Target, a Pseudomonas DUF2845 domain-containing protein: MKSLTCALAATLLIALDAQASTFRCESKLVSVGDRTVEVQRKCGEPASRNFIGYSETQSGRQEMQVEEWVYGPTNGMYHYLRFVGGRLSEIESQRN

Starting nanobody (numbered sequentially, not by an antibody scheme): QVQLQESGGGLVQAGGSLRLSCAASGRTDSIKSVGWFRQAPGKEREFVATVIIGIDLKVYADFVKGRFTLSRDNAKNMVYLQMNSLKPEDTAVYYCGAGRRPLIDTGYPYYDYWGQGTQVTVSS

Backbone model:
Amino acid sequence: MKSLTCALAATLLIALDAQASTFRCESKLVSVGDRTVEVQRKCGEPASRNFIGYSETQSGRQEMQVEEWVYGPTNGMYHYLRFVGGRLSEIESQRN
Amino acid sequence: QVQLQESGGGLVQAGGSLRLSCAASGRTDSIKSVGWFRQAPGKEREFVATVIIGIDLKVYADFVKGRFTLSRDNAKNMVYLQMNSLKPEDTAVYYCGAGRRPLIDTGYPYYDYWGQGTQVTVSS
Repeated sequence: MKSLTCALAATLLIALDAQASTFRCESKLVSVGDRTVEVQRKCGEPASRNFIGYSETQSGRQEMQVEEWVYGPTNGMYHYLRFVGGRLSEIESQRN
Repeated sequence: QVQLQESGGGLVQAGGSLRLSCAASGRTDSIKSVGWFRQAPGKEREFVATVIIGIDLKVYADFVKGRFTLSRDNAKNMVYLQMNSLKPEDTAVYYCGAGRRPLIDTGYPYYDYWGQGTQVTVSS
């Protein structure tokens, strides 16, 4: 009976899935891979947009524009959406 | 719980090359981003280049203009900055920063760990 209890605790830890691939803005979801126009249509105008720099193309040239959009604060949370070549590539959420 | 140490700085003539290294030790499995910043005398620290490790996304500041290239050696916990075609305006102290979040933010408040810096001096 005691060994079954330990197995159940390990199972509960597995249920904590990462959510870095989606972002909820009110009732709508955006996902990694979405284009800038789709994100703006679903989530509206961000609080800020910043050109960050360039990333590498497949051939190694530093020509793919990287832009960061910030949404929030909503309940003290800021959401940083990073677009590479016009497609959402990374979502980071941070309080304050 | 992470220590960073830069090396590879020095004096070089304009047009020359240097390779900077950032060695990470400690709880390095917690690092999700590593970046290079620089600070010239009388100026604020500025973003040079960063990598988000999980997706291997490398981002370079506009002024780099293809002259600098990031690379990594995961087995050694090393991040490198190859600097070619150096100009006098590249003269600065170069810092390695690392964060526990996959951030590209050009502001250094988001990095949790910093090295002590390595001086790069480019003479004309």

All structures, and all gains or losses in binding, were computed rather than measured.

## Mutant 1

The predicted effect of binder edits Ile52→Met, Ile55→Leu and Tyr110→Arg was negative. In CDR2, position 52 still grazed target Arg82 and Glu90, and position 55 grazed target Ser89 and Glu90. Neither residue at CDR3 position 110 reached the target consistently. The binder changed position, but no single edit could be blamed. The starting design remained the template.

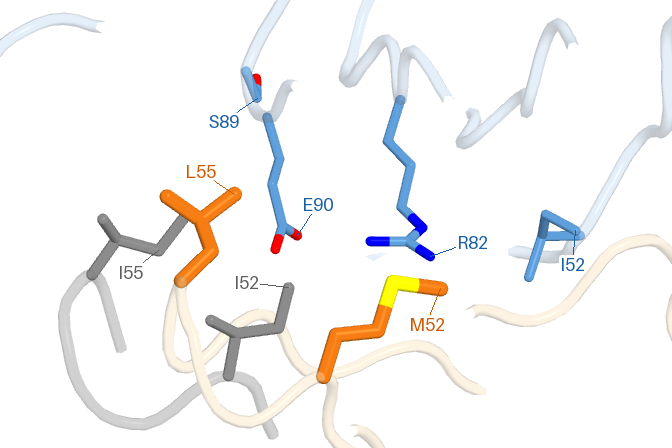
Binder Ile52→Met and Ile55→Leu near target Ile52, Arg82, Ser89 and Glu90, with old side chains gray, new ones orange and target residues blue. Dashes in these pictures mark polar contacts in a single prediction; the text goes by what most predictions agree on, which may be fewer bonds.

## Mutant 2

With Lys58→Asn in CDR2, predicted binding went down sharply, and the complex could not be modelled reliably. Binder Lys58 had hydrogen-bonded to target Ser55 through its backbone. Asparagine could make the same bond, so that contact did not explain the loss.

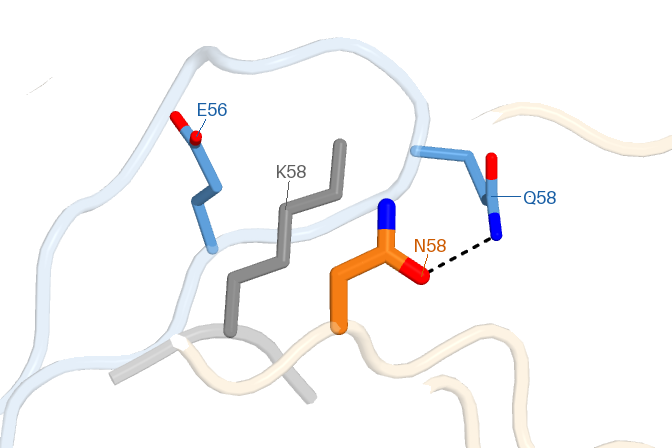
Binder Lys58→Asn with target Glu56 and Gln58.

## Mutant 3

Val59→Pro, Arg101→Leu and Ile104→Phe in the binder greatly weakened predicted binding, leaving its placement uncertain. Binder Val59 had rested against target Ile52, Gly53 and Val66, a nonpolar patch suited to valine. In CDR3, Arg101 had brushed target Glu92, and Ile104 had lain against target Ile52 and Arg82. The three effects could not be separated.

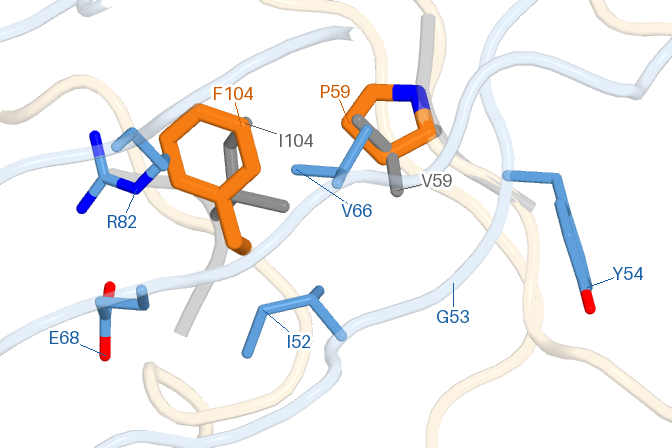
Binder Ile104→Phe and Val59→Pro, overlaid on the template's pose, with target Ile52, Gly53, Tyr54, Val66, Glu68 and Arg82.

## Mutant 4

The Leu57→His, Ile104→Val mutant was predicted to perform far worse than the template and gave no dependable complex. In CDR2, binder Leu57 had made a hydrophobic contact with target Val84, for which histidine is a more polar partner. Valine shortened the binder side chain facing target Ile52 and Arg82. This mutant alone could not show which edit mattered.

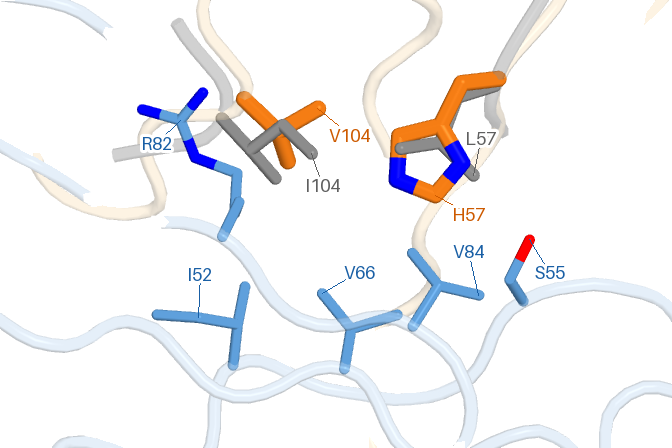
Binder Leu57→His and Ile104→Val, overlaid on the template's pose, with target Ile52, Ser55, Val66, Arg82 and Val84.

## Mutant 5

Grafting Leu57→Tyr onto the template greatly loosened its predicted grip, and no binding mode stood out. The spot beside target Val84 probably suited leucine's size and aliphatic shape better than a large, rigid ring.

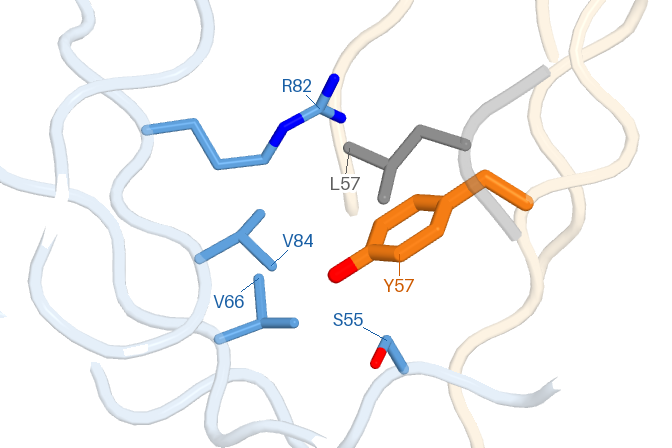
Binder Leu57→Tyr with target Ser55, Val66, Arg82 and Val84.

## Mutant 6

Ile52→Pro, Val59→Pro and Pro102→Val together severely impaired predicted binding, and the binder could not be placed with confidence. Binder Pro102 had lain against target Glu90 and Glu92, with a backbone hydrogen bond to target Arg82. Two new prolines may have distorted CDR2 where it met the target's strands, although the CDR3 edit could also have contributed.

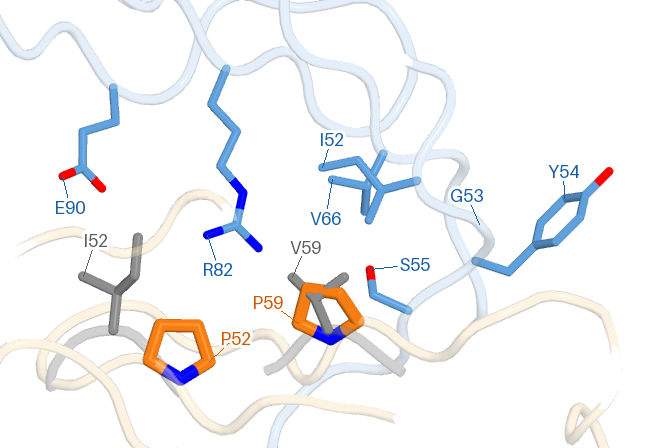
Binder Val59→Pro and Ile52→Pro with target Ile52, Gly53, Tyr54, Ser55, Val66, Arg82 and Glu90.

## Mutant 7

The effect of Ile104→Val on predicted binding was neutral, and the template was kept. The shorter binder side chain still met target Ile52 but no longer reached target Arg82, a contact that seemed dispensable. This pointed to Leu57→His as the likelier problem in mutant 4.

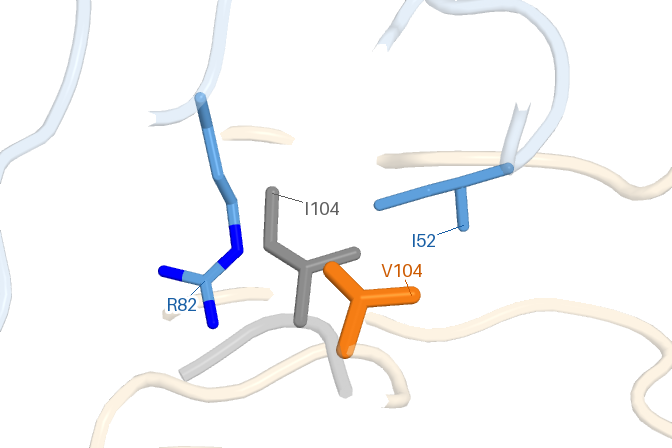
Binder Ile104→Val with target Ile52 and Arg82.

## Mutant 8

With Val59→Pro and Asp105→Glu, predicted binding went down. Binder Pro59 still touched target Ile52 and Val66 but not Gly53, while CDR3 position 105 had no lasting contact before or after. Binder Lys58 gained a salt bridge to target Glu56 but lost its backbone bond to target Ser55, and binder Leu57 left target Val84. The salt bridge apparently did not compensate.

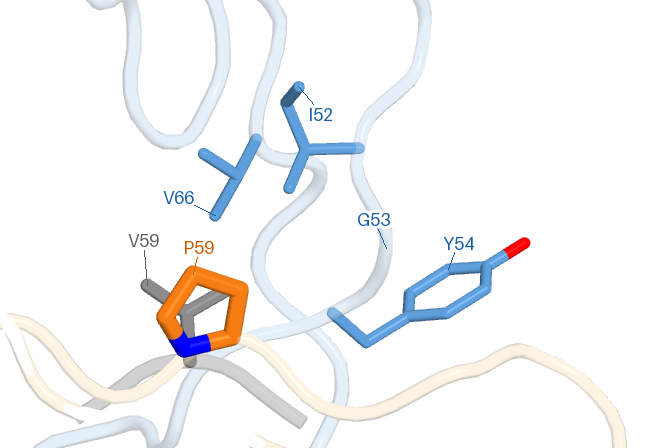
Binder Val59→Pro with target Ile52, Gly53, Tyr54 and Val66.

## Mutant 9

Leu57→Ser in the binder weakened predicted binding. The small, polar serine lost the contact with target Val84, and binder Pro102 also lost its backbone bond to target Arg82. Leucine may therefore have helped seat the binder beyond its own patch.

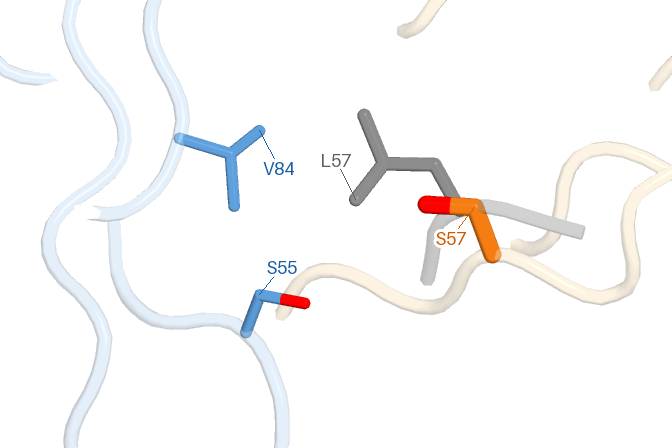
Binder Leu57→Ser with target Ser55 and Val84.

## Mutant 10

The Asp105→Pro mutant was predicted to perform better than the template and replaced it. Neither residue at this CDR3 position held a persistent target contact, so contacts did not explain the gain. Proline may have stiffened the loop, or removing a negative charge may have helped near a surface rich in glutamate.

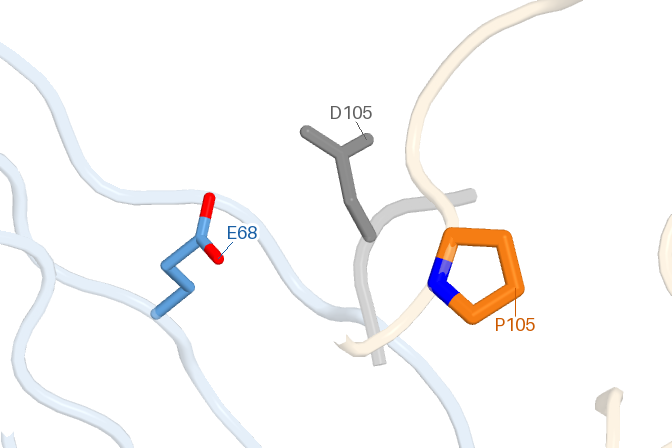
Binder Asp105→Pro with target Glu68.

## Mutant 11

Grafting Val59→Pro onto the new template greatly loosened its predicted grip, with no trustworthy complex. Here binder Val59 had covered target Gly53 and Val66. Proline restricts the backbone and lacks an amide hydrogen, which may have disturbed the adjacent main-chain pairing of binder Tyr60 with target Tyr54. It plausibly contributed to the losses in mutants 3, 6 and 8 too.

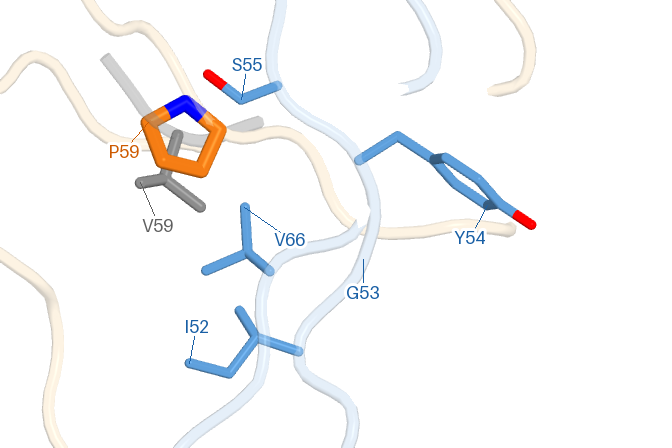
Binder Val59→Pro with target Ile52, Gly53, Tyr54, Ser55 and Val66.

## Mutant 12

Leu57→Pro badly impaired predicted binding, and the binder's position became uncertain. Although nonpolar, proline probably lacked leucine's reach toward target Val84 and may have bent CDR2.

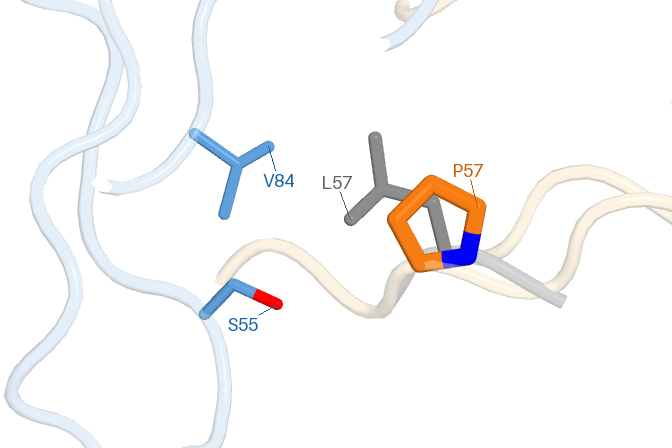
Binder Leu57→Pro, overlaid on the template's pose, with target Ser55 and Val84.

## Mutant 13

The predicted effect of Leu103→Val in CDR3 was negative. Valine kept leucine's contact with target Glu92 and added a backbone hydrogen bond to target Glu90. However, binder Arg101 lost a hydrogen bond to target Gln94, and binder Ile104 came away from target Ile52. The shorter side chain may have seated the loop less well.

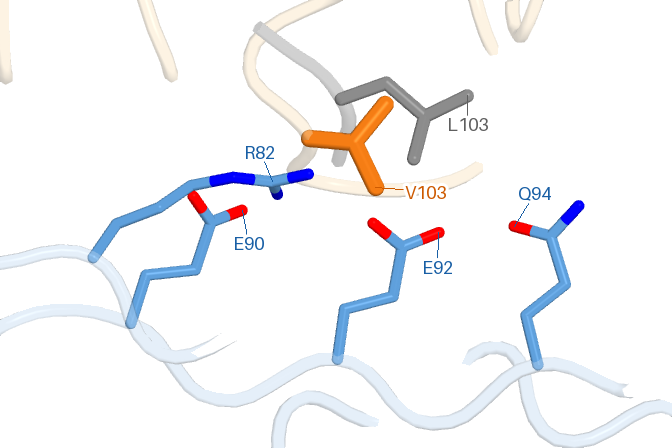
Binder Leu103→Val with target Arg82, Glu90, Glu92 and Gln94.

## Mutant 14

With Tyr110→Phe, predicted binding fell steeply and no reliable complex emerged. Binder Tyr110 had no regular contact with the target, so the interface offered no explanation. Its hydroxyl may have supported the shape of CDR3, which would also fit mutant 1.

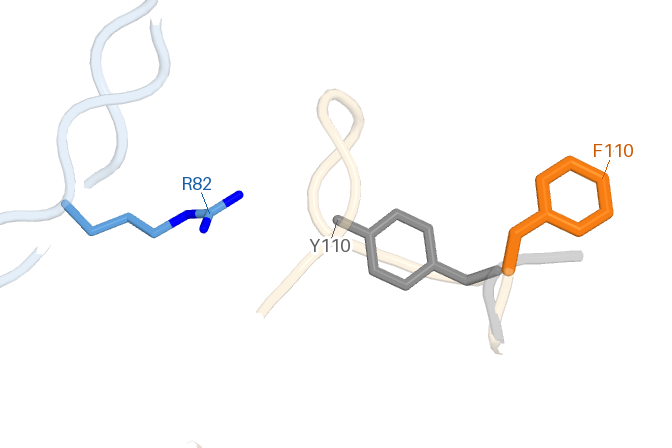
Binder Tyr110→Phe, overlaid on the template's pose, with target Arg82.

## Mutant 15

Leu103→Gly in the binder weakened predicted binding. Glycine exchanged the contact with target Glu92 for a backbone bond to target Arg82, and the binder moved. Binder Ile52 left target Glu90, while binder Arg101 and Pro102 lost their hydrogen bonds to target Gln94 and Arg82, respectively. As with valine, a new backbone bond did not seem to make up for leucine's bulk.

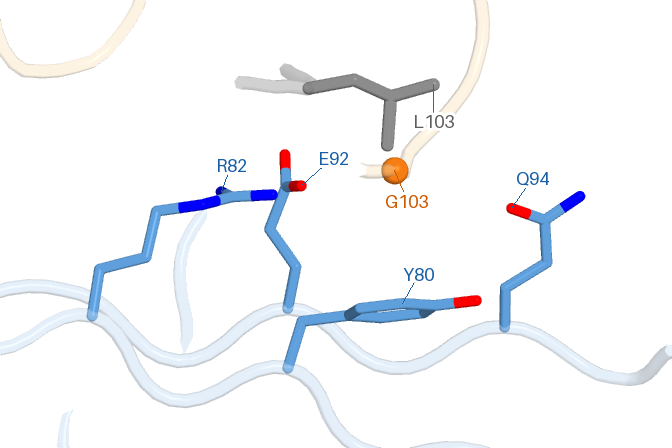
Binder Leu103→Gly with target Tyr80, Arg82, Glu92 and Gln94.

## Mutant 16

The Lys58→Pro mutant was predicted to perform far worse than the template, with no convincing placement. Proline could have disrupted the backbone that bonded to target Ser55. Since asparagine had also fared poorly, lysine's length or charge near target Glu56 may have mattered as well.

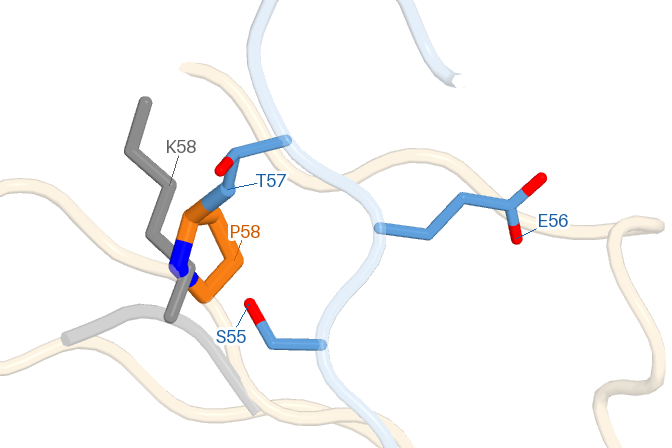
Binder Lys58→Pro with target Ser55, Glu56 and Thr57.

## Mutant 17

Grafting Pro102→Asn, Thr106→Asn and Gly107→Asp onto CDR3 improved the predicted grip, and all three entered the template. Binder Asn102 kept the backbone bond to target Arg82 and hydrogen-bonded to target Glu90, which proline had merely touched. Binder Asn106 stayed against target Ile52 and added bonds to the backbone of target Phe51 and Ile52. Position 107 remained without a stable contact.

Elsewhere, binder Ile52 switched from target Glu90 to Arg82, binder Val59 reached target Ile52, and binder Leu103 met target Tyr80. Binder Ile104 stopped resting on target Ile52 and Arg82. Amides, which both donate and accept hydrogen bonds, plausibly suited these polar partners, but no edit was tested alone.

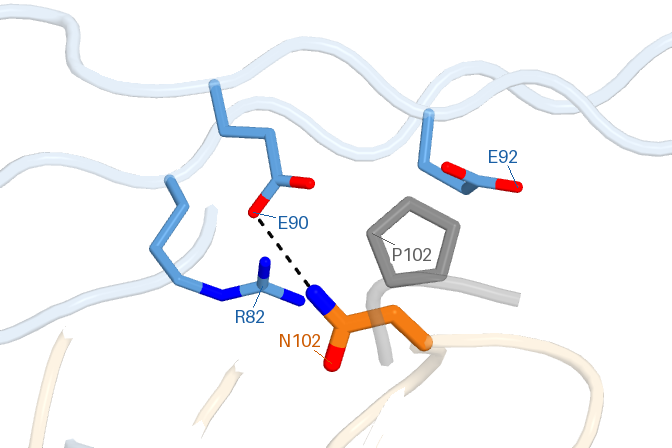
Binder Pro102→Asn with target Arg82, Glu90 and Glu92.

## Mutant 18

Ser33→Leu and Ile104→Asn greatly improved predicted binding, and both were carried forward. Binder position 33, in CDR1, did not engage the target consistently with either residue, and position 104 kept its backbone bond to target Glu68. Binder Leu57 gained contact with target Ser55, and binder Asn102 added a bond to target Arg82, while binder Asn106 lost its bond to the target Ile52 backbone. Isoleucine's earlier nonpolar contacts were already gone, so asparagine may have suited this polar spot better, but the gain could not be assigned to either edit.

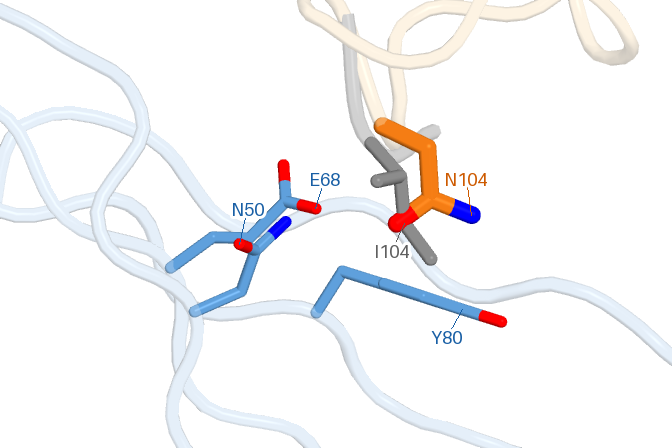
Binder Ile104→Asn with target Asn50, Glu68 and Tyr80.

## Mutant 19

The predicted effect of Arg101→Gly, Pro105→His and Asn106→Tyr was strongly negative. Binder position 101 lost its light contact with target Gln94. Binder Pro105 had by now settled against target Ile52 and Arg82, whereas histidine met only Ile52. Binder Tyr106 stayed on target Ile52 and both touched and hydrogen-bonded to target Glu68, but gave up asparagine's bonds to target Asn50 and the Phe51 backbone.

Binder Asn102 gained a bond to target Glu92, yet binder Ile52, Ile55 and Leu57 lost contacts with target Arg82, Glu90 and Ser55, respectively. The combined CDR3 edits may thus have unseated CDR2 too.

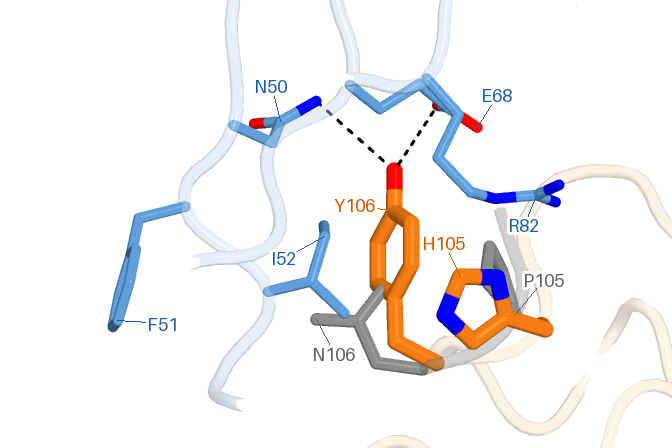
Binder Asn106→Tyr and Pro105→His with target Asn50, Phe51, Ile52, Glu68 and Arg82.

## Final design and target preferences

Mutant 18 was best overall, with a confidently modelled interface and far better predicted binding than the start. It carried Ser33→Leu, Pro102→Asn, Ile104→Asn, Asp105→Pro, Thr106→Asn and Gly107→Asp.

Final sequence: QVQLQESGGGLVQAGGSLRLSCAASGRTDSIKLVGWFRQAPGKEREFVATVIIGIDLKVYADFVKGRFTLSRDNAKNMVYLQMNSLKPEDTAVYYCGAGRRNLNPNDYPYYDYWGQGTQVTVSS

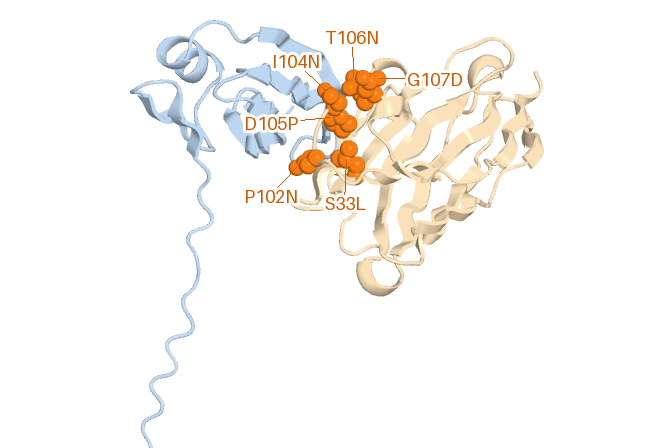
The final complex, with the target pale blue, the binder pale orange and side chains that differ from the start as orange spheres.

The predictions favored a binder lying along the target's strands, with aliphatic CDR2 side chains: Leu57 against target Ser55 and Val84, and Val59 over target Ile52, Gly53 and Val66. Binder framework contacts, never edited, added to this. Tyr60 paired with the target Tyr54 backbone and hydrogen-bonded to target Glu56, Asp62 lay against target Tyr54, and the Gly66 and Phe68 backbones bonded to target Gln62.

In CDR3, they favored leucine at 103 against target Tyr80 and Gln94, and proline at 105 against target Ile52 and Arg82. Around these sat small amides, all introduced in combination: Asn102 for target Arg82 and Glu90, Asn104 with its backbone bonded to target Glu68, and Asn106 for target Asn50 and the Phe51 backbone.

The predictions argued against proline at binder positions 57 to 59, polar or aromatic residues at 57, shrinking Leu103, and replacing Lys58 or Tyr110.